# Designing a nanobody against a bacterial PIN-family toxin

The target is a putative bacterial toxin-antitoxin system toxin component of the PIN family.

Target sequence: MKVVLDSNIYIAAFSSRGLCSSLFELCLDSTTILISEHIISEVSKNLIKKIKLPADKTNDIIIYLREQCIVKGYKKLSEKVCRDADDDNILALACDNRADYIITGDKDLLVLKKFDLIPIIDPREFWIIIKSKEGNSKNTMN

Starting nanobody, numbered sequentially along the chain: QVQLQESGGGLVQPGGSLRLSCAASGTTSTIVLMGWYRQAPGKERELVASIIYDFVPNYAESVEGRFTISRDNVKNTLYLQMNSLKPEDTAMYYCRDVGTKSWGQGTQVTVSS

Predicted structure:
Amino acid sequence: MKVVLDSNIYIAAFSSRGLCSSLFELCLDSTTILISEHIISEVSKNLIKKIKLPADKTNDIIIYLREQCIVKGYKKLSEKVCRDADDDNILALACDNRADYIITGDKDLLVLKKFDLIPIIDPREFWIIIKSKEGNSKNTMN
Amino acid sequence: QVQLQESGGGLVQPGGSLRLSCAASGTTSTIVLMGWYRQAPGKERELVASIIYDFVPNYAESVEGRFTISRDNVKNTLYLQMNSLKPEDTAMYYCRDVGTKSWGQGTQVTVSS
């Protein structure tokens, strides 16, 4: 299963305990995470500027993302789809690389429900889906 | 390839405490996400706690408030402080580097009166 996580999922995952940090761990274990240089740049910038994470720790996280995720390029969308051009980059990455899901908390992306037959879902909905697939048994709570 | 060595298991009475250690060595990859897992006899291996780097911990509901995960990135050592131990915590405890999917050999924790 190939997934695209929005930049804000990573930023939340590396800044506090909660659903996004648990989801990121689960995705590393159970999925192939597709990431772009654009997402990496956004994550690095926001970890330093918004979260105030030390630059050396931020660099370690970025190296880790490059090692654990599949870094992919993509063709830009032929037409503007979202109000924010950064959101179009997420759609393009997913579409050009045949992702199975786009996971985001961004309402502007979520309102589309899907793009090129790729579901766009929030972190909680995806947690339920992946736990269901992982637990082909009665062990879905852990 | 990363090598993981657990220690600190043993026999303890209910309500007691143990501290597990996991030394990581031999890696060429950046280690960011580590965790503790456990397996009781006849049960599947389950997540107990995980930590991103040294500052974003996550816990299984069954151990929240009783167990504390921590990591020393200089020593490359992962810790699990286990307090208020219950017979249900009896299991083999494993250290894991989640990114490389590498496991230690485990350390036995037995909680028995």

All structures and binding outcomes here are computational predictions, and none has been measured.

## The loops facing the target's D29, R17 and E67

Does pairing P57->T in CDR2 with V98->F in CDR3 impair binding? No, it improves predicted binding, and this variant becomes the working design. Binder position 57 only grazes the target's R17 either way, while position 98 shifts from the target's L28 to D29. The larger ring may cover more surface, but neither replacement can be credited alone.

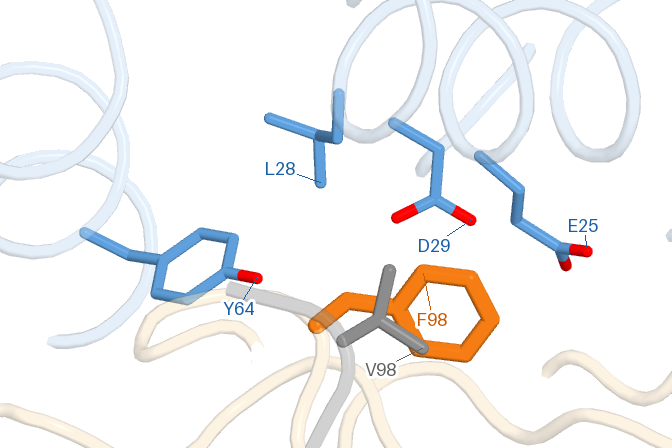
V98->F near the target's E25, L28, D29 and Y64, with the old side chain gray, the new one orange and target residues blue. Here and below, any dashes link polar atoms that lie close in one sampled model; the discussion ignores those that don't recur across predictions.

Is S29->P in CDR1 deleterious? No, it is predicted to be about neutral. Serine and proline both just brush the target's E67, so little seems to depend on this side chain here. S29 stays.

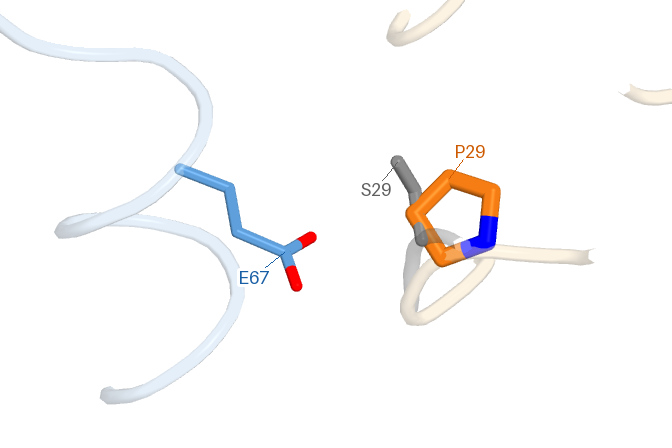
S29->P beside the target's E67.

## Around the target's F14 and E25

If the budget covers only variants that improve binding, does I52->T in CDR2 qualify? It doesn't; predicted binding drops sharply. The binder's I52 rests against the target's F14, and with threonine the complex cannot be placed reliably. A smaller, more polar side chain probably makes a poor partner for that aromatic ring.

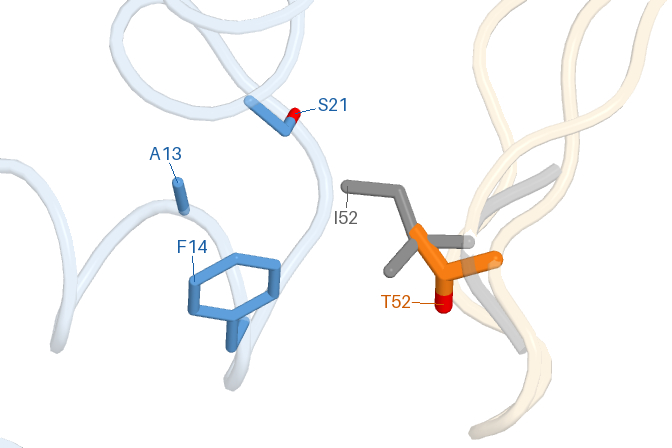
I52->T overlaid on the earlier pose, near the target's A13, F14 and S21.

Is the variant with L33->P in CDR1 and K101->E in CDR3 a stronger binder? No, it is predicted to be far weaker, with no dependable pose. The binder's L33 lies against the target's E25 and Y64, and K101 skims its L28 and D29. Proline could distort the backbone, and glutamate could repel D29; either might be responsible.

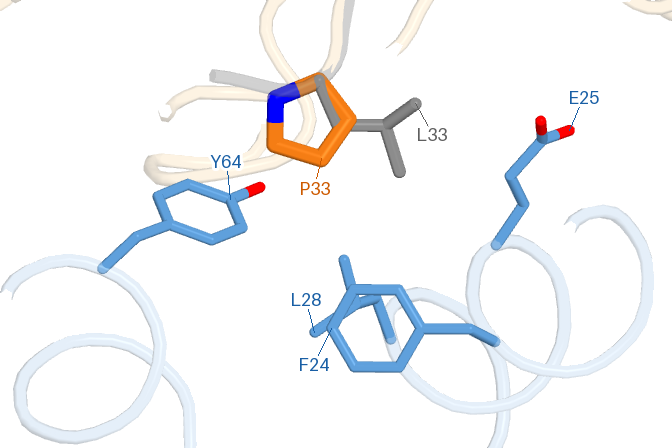
L33->P overlaid on the earlier pose, near the target's F24, E25, L28 and Y64.

Does F55->Q in CDR2, together with K101->Y, impair binding? Yes, severely in the prediction, and the binding mode becomes uncertain. The binder's F55 leans on the target's L53 and K57, whose hydrocarbon portions suit a ring better than an amide. That loss is a plausible cause, though K101->Y may contribute.

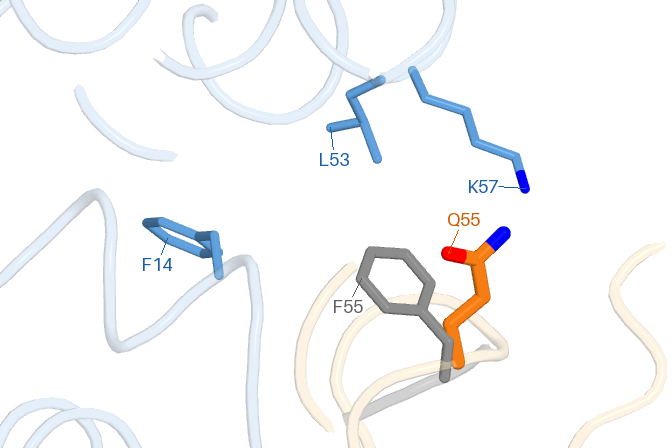
F55->Q with the target's F14, L53 and K57.

Is S50->Y in CDR2 deleterious? Yes, it is predicted to be highly deleterious, leaving no convincing complex. The binder's S50 hydrogen-bonds to the target's E25. Tyrosine also has a hydroxyl, but carries it much farther out, on a ring that probably does not fit.

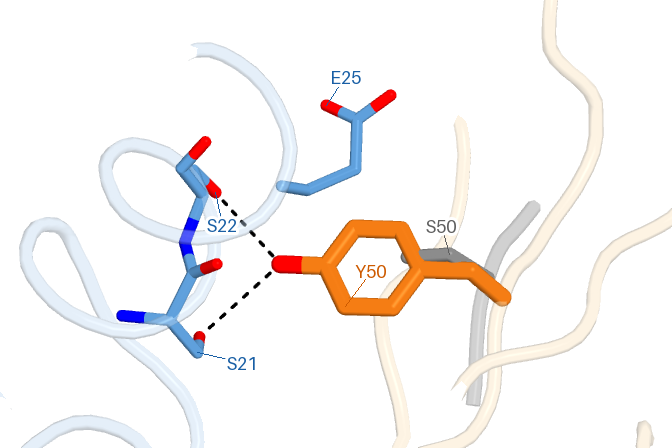
S50->Y with the target's S21, S22 and E25.

Would F98->R with K101->M earn a place on that budget? It wouldn't; predicted binding goes down. In place of the ring's contact with the target's D29, R98 forms salt bridges to E25 and D29 and a hydrogen bond to E25's backbone. M101 has no lasting contact.

Elsewhere, the binder's G99 switches its backbone hydrogen bond from the target's Y64 to Q68, while the binder's T30 and N58 lose bonds to the target's E67 and G18. The new charge pairs apparently do not offset the losses, which could stem from either replacement.

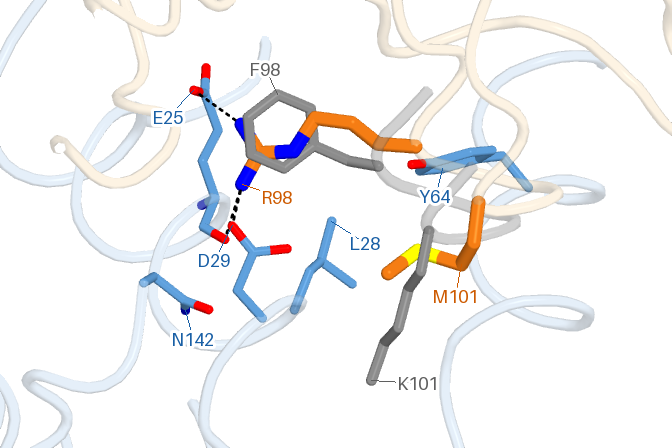
F98->R and K101->M with the target's E25, L28, D29 and Y64.

Does L33->D make a stronger binder? No, the model makes it much weaker and finds no trustworthy pose. Where leucine meets the target's E25 and Y64, aspartate would probably bury a negative charge beside another one.

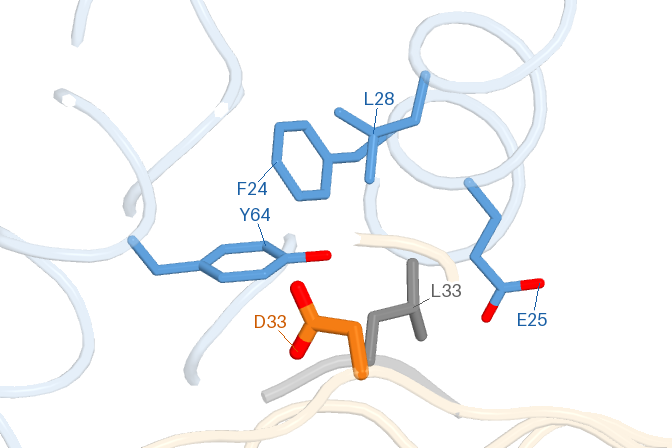
L33->D overlaid on the earlier pose, near the target's F24, E25, L28 and Y64.

Does L33->V impair binding? No, computed binding improves, and V33 joins the working design. Valine keeps leucine's contacts with the target's E25 and Y64 and adds F24 and L28. The binder's V32 and F98 also reach the target's I61 and L28, and a hydrogen bond to its E67 passes from the binder's T30 to S29. A shorter nonpolar side chain may let the surfaces settle closer together.

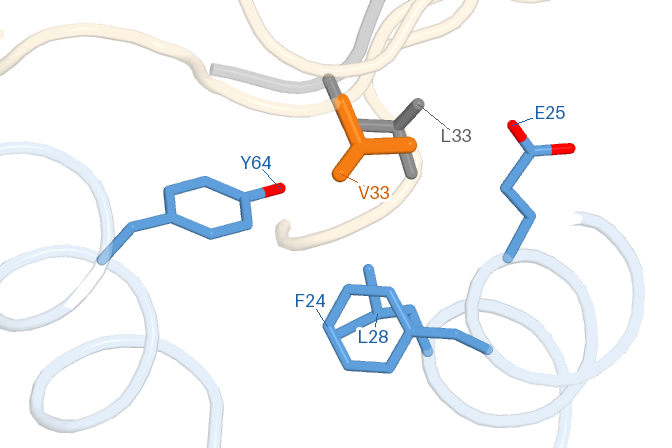
L33->V with the target's F24, E25, L28 and Y64.

## Along the target's helix from K57 to Q68

Is Y53->R in CDR2 deleterious? Yes, predicted binding is weaker. Both side chains lie against the target's K57 and D60, and arginine turns tyrosine's hydrogen bond with D60 into a salt bridge. However, the gains just seen at the binder's S29, V32 and F98 reverse, and T30 resumes its bond to the target's E67. The ring may support the fit better, and it brings no positive charge near the target's K57.

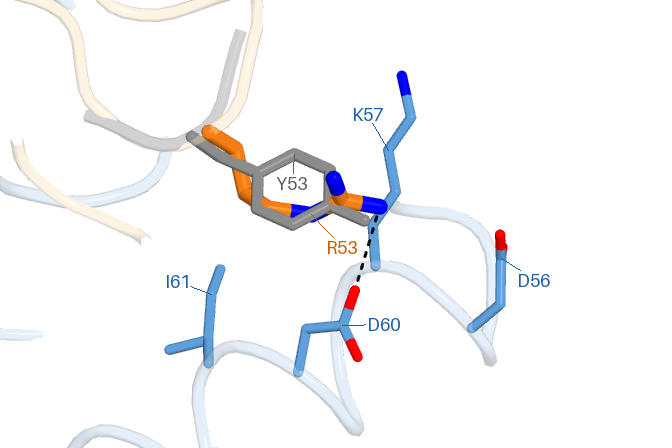
Y53->R with the target's D56, K57, D60 and I61.

With room only for improvements, does G99->R in CDR3 qualify? It doesn't; modelled binding falls. Glycine's backbone hydrogen bond to the target's Y64 gives way to arginine contacts with Y64 and Q68. Despite some gains elsewhere, the binder's V32, V33 and K101 lose interactions with the target's I61, F24 and L28, respectively. The added bulk may push the binder out of position.

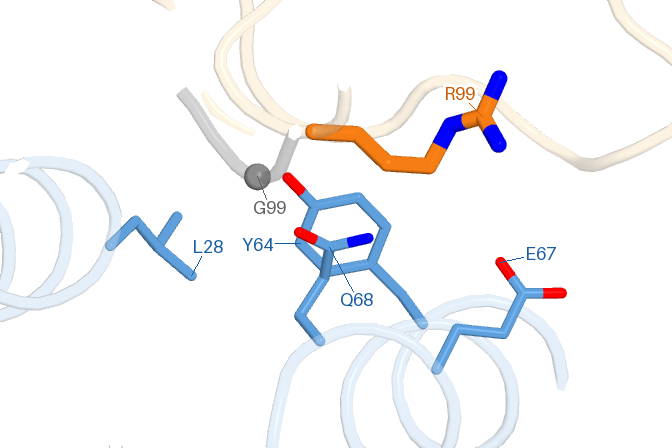
G99->R with the target's L28, Y64, E67 and Q68.

Is the V32->N variant, in CDR1, a stronger binder? No, it is expected to be weaker. Valine nestles against the target's I61 and Y64, whereas asparagine hardly reaches Y64, and more is lost than gained at other positions. This patch seems to prefer a nonpolar side chain.

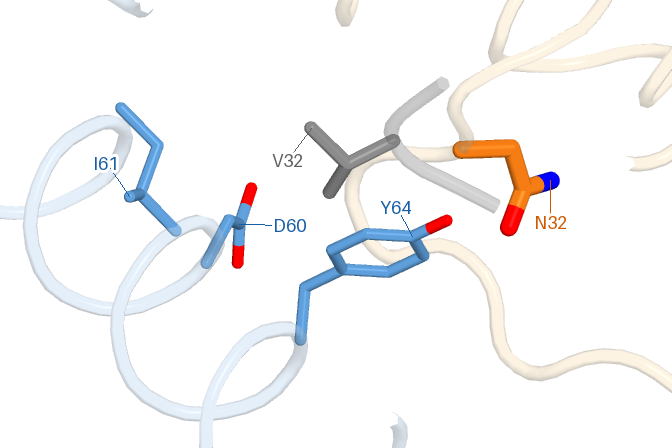
V32->N with the target's D60, I61 and Y64.

## CDR2 and the base of CDR3

Does combining V56->W in CDR2 with R96->Q in CDR3 impair binding? Yes, predicted binding is greatly impaired, with no reliable pose. The binder's V56 fits against the target's F14, S15 and S16, where tryptophan may be too large. Glutamine also cannot make R96's salt bridge to the target's D29. The two effects cannot be separated.

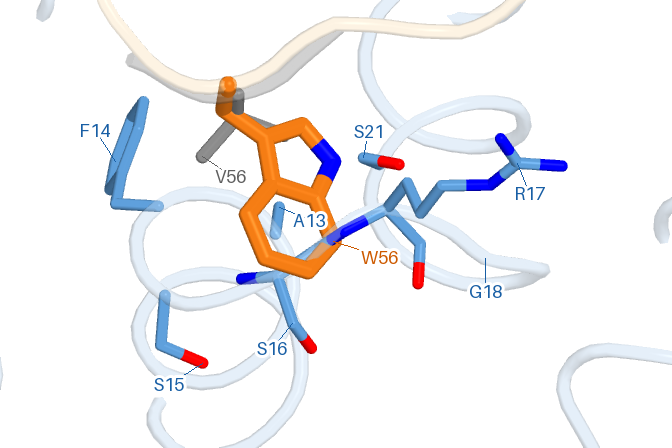
V56->W overlaid on the earlier pose, beside the target's A13 to G18 and S21.

Is Y53->P deleterious? Yes, strongly so in the model, which no longer settles on a binding mode. Proline cannot supply tyrosine's broad contact with the target's K57 and D60 or its hydrogen bond to D60, and it may bend CDR2. Arginine, which keeps those partners, costs less.

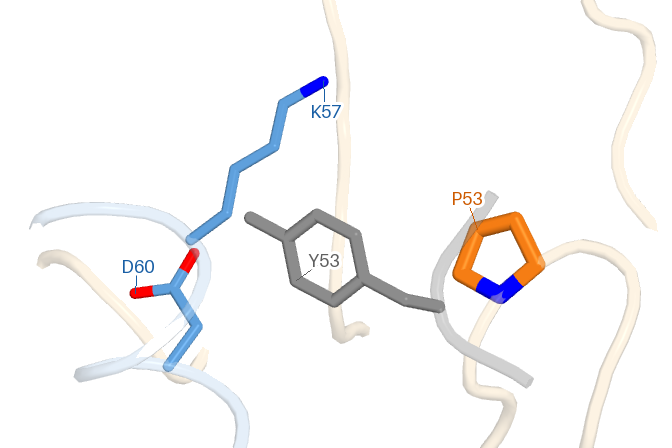
Y53->P with the target's K57 and D60.

Is S50->Y with I52->L worth funding as an improvement? It isn't; predicted binding plunges and the pose is unresolved. The replacements affect the binder's hydrogen bond from S50 to the target's E25, and I52's contacts with the target's F14 and S21. S50->Y alone already carries a large penalty, so this says little about leucine.

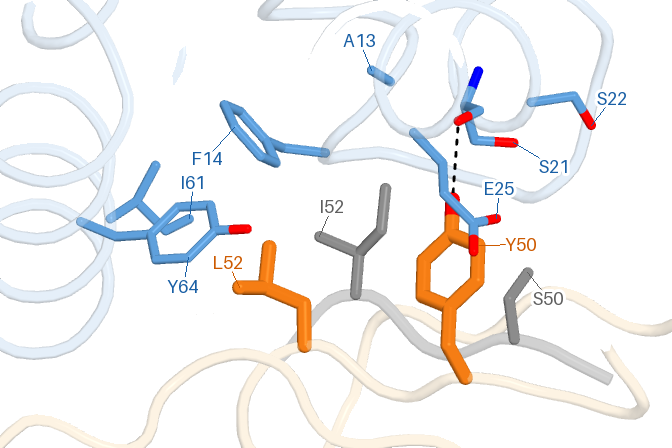
S50->Y and I52->L with target residues including F14, S21, S22 and E25.

## CDR1 against the target's Y64

Does T30->S give a stronger binder? Yes, it is predicted to be stronger, and the working design takes it on. Threonine only skims the target's D60 and Y64, but serine sits against Y64 and hydrogen-bonds to E67 through both backbone and side chain. Dropping the methyl group may permit a closer approach.

The binder's F98 and K101 also gain interactions with the target's D29, while its S29, V32 and V33 lose theirs with the target's E67, I61 and F24.

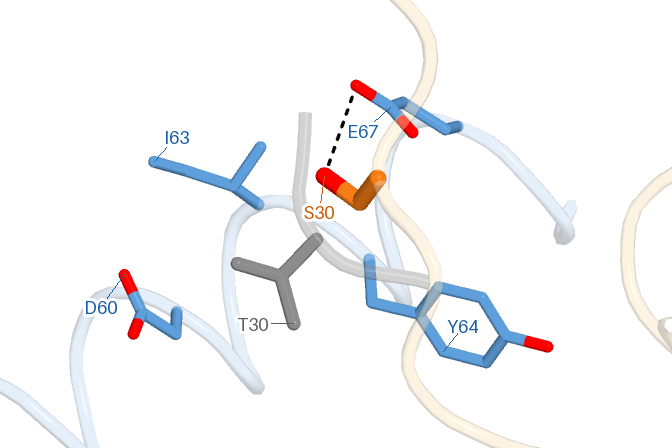
T30->S with the target's D60, I63, Y64 and E67.

Do V32->I and T57->K together impair binding? No, predicted binding improves, and both enter the working design. Like valine, I32 touches the target's Y64, and binder position 57 still only grazes the target's R17. The binder's K101 even loses its hydrogen bond to the backbone of the target's D29. The contacts do not explain the gain or show which replacement supplies it.

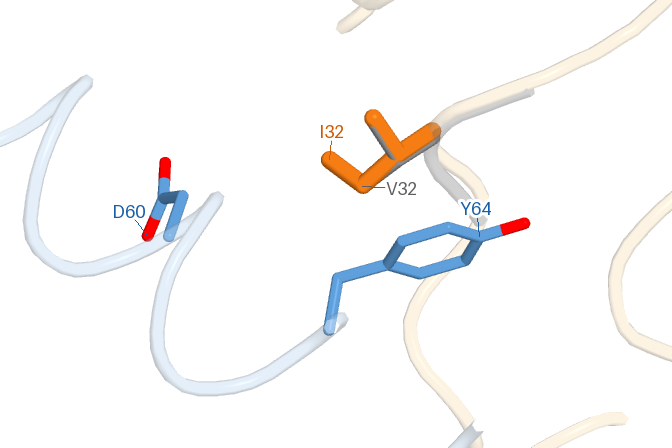
V32->I with the target's D60 and Y64.

Is V33->K deleterious? Yes, the predicted loss is large, and no credible pose remains. Valine is tucked against the target's E25, L28 and Y64. Lysine might seem a natural partner for E25, but with aspartate also faring badly, this site appears to disfavor either charge.

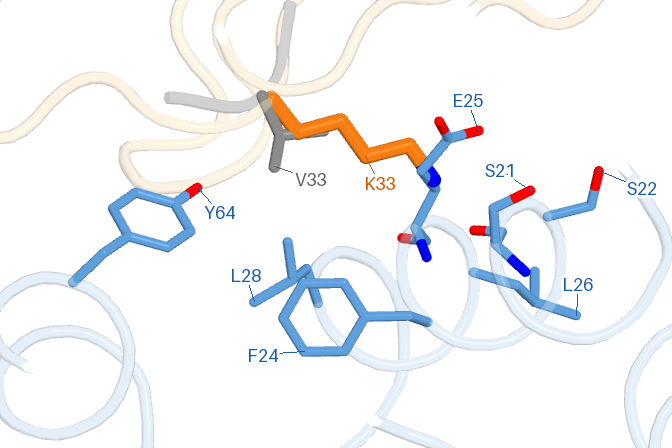
V33->K overlaid on the earlier pose, near target residues including F24, E25, L28 and Y64.

## What this target wants from a binder

The best design overall carries T30->S, V32->I, L33->V, P57->K and V98->F. It is predicted to bind far better than the starting nanobody, with a confidently modelled interface.

Final sequence: QVQLQESGGGLVQPGGSLRLSCAASGTTSSIIVMGWYRQAPGKERELVASIIYDFVKNYAESVEGRFTISRDNVKNTLYLQMNSLKPEDTAMYYCRDFGTKSWGQGTQVTVSS

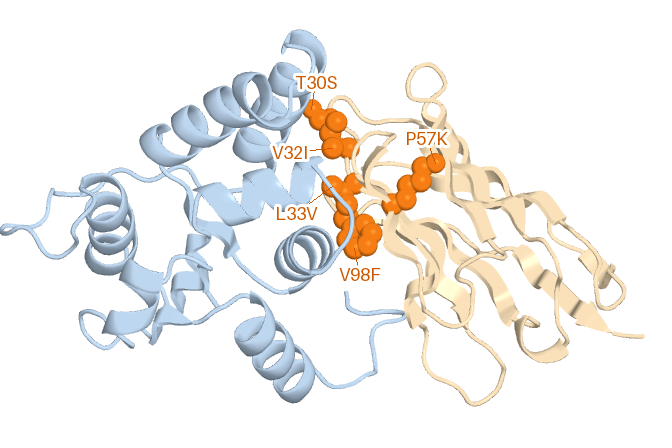
The final complex, with the target pale blue, the binder pale orange and side chains that differ from the start as orange spheres.

In CDR1, the predictions favor a compact nonpolar valine at 33, against the target's E25, L28 and Y64. They also favor a branched hydrophobic residue at 32, facing the target's Y64, and serine at 30 to bond with its E67.

In CDR2, they favor keeping the small S50 for the target's E25, I52 for its F14 and the aromatic Y53 for its K57 and D60. In CDR3, they favor glycine at 99, whose backbone bonds to the target's Y64. The case for the binder's F55, V56, R96, F98 and K101 is softer, since each changes only alongside another replacement.

The predictions argue against charge at 33, bulk at 50 or 99, asparagine at 32, threonine at 52, and proline or arginine at 53. Both variants that add salt bridges to the target's acidic residues are predicted to bind worse, so close fit appears to matter more here than extra charge pairs.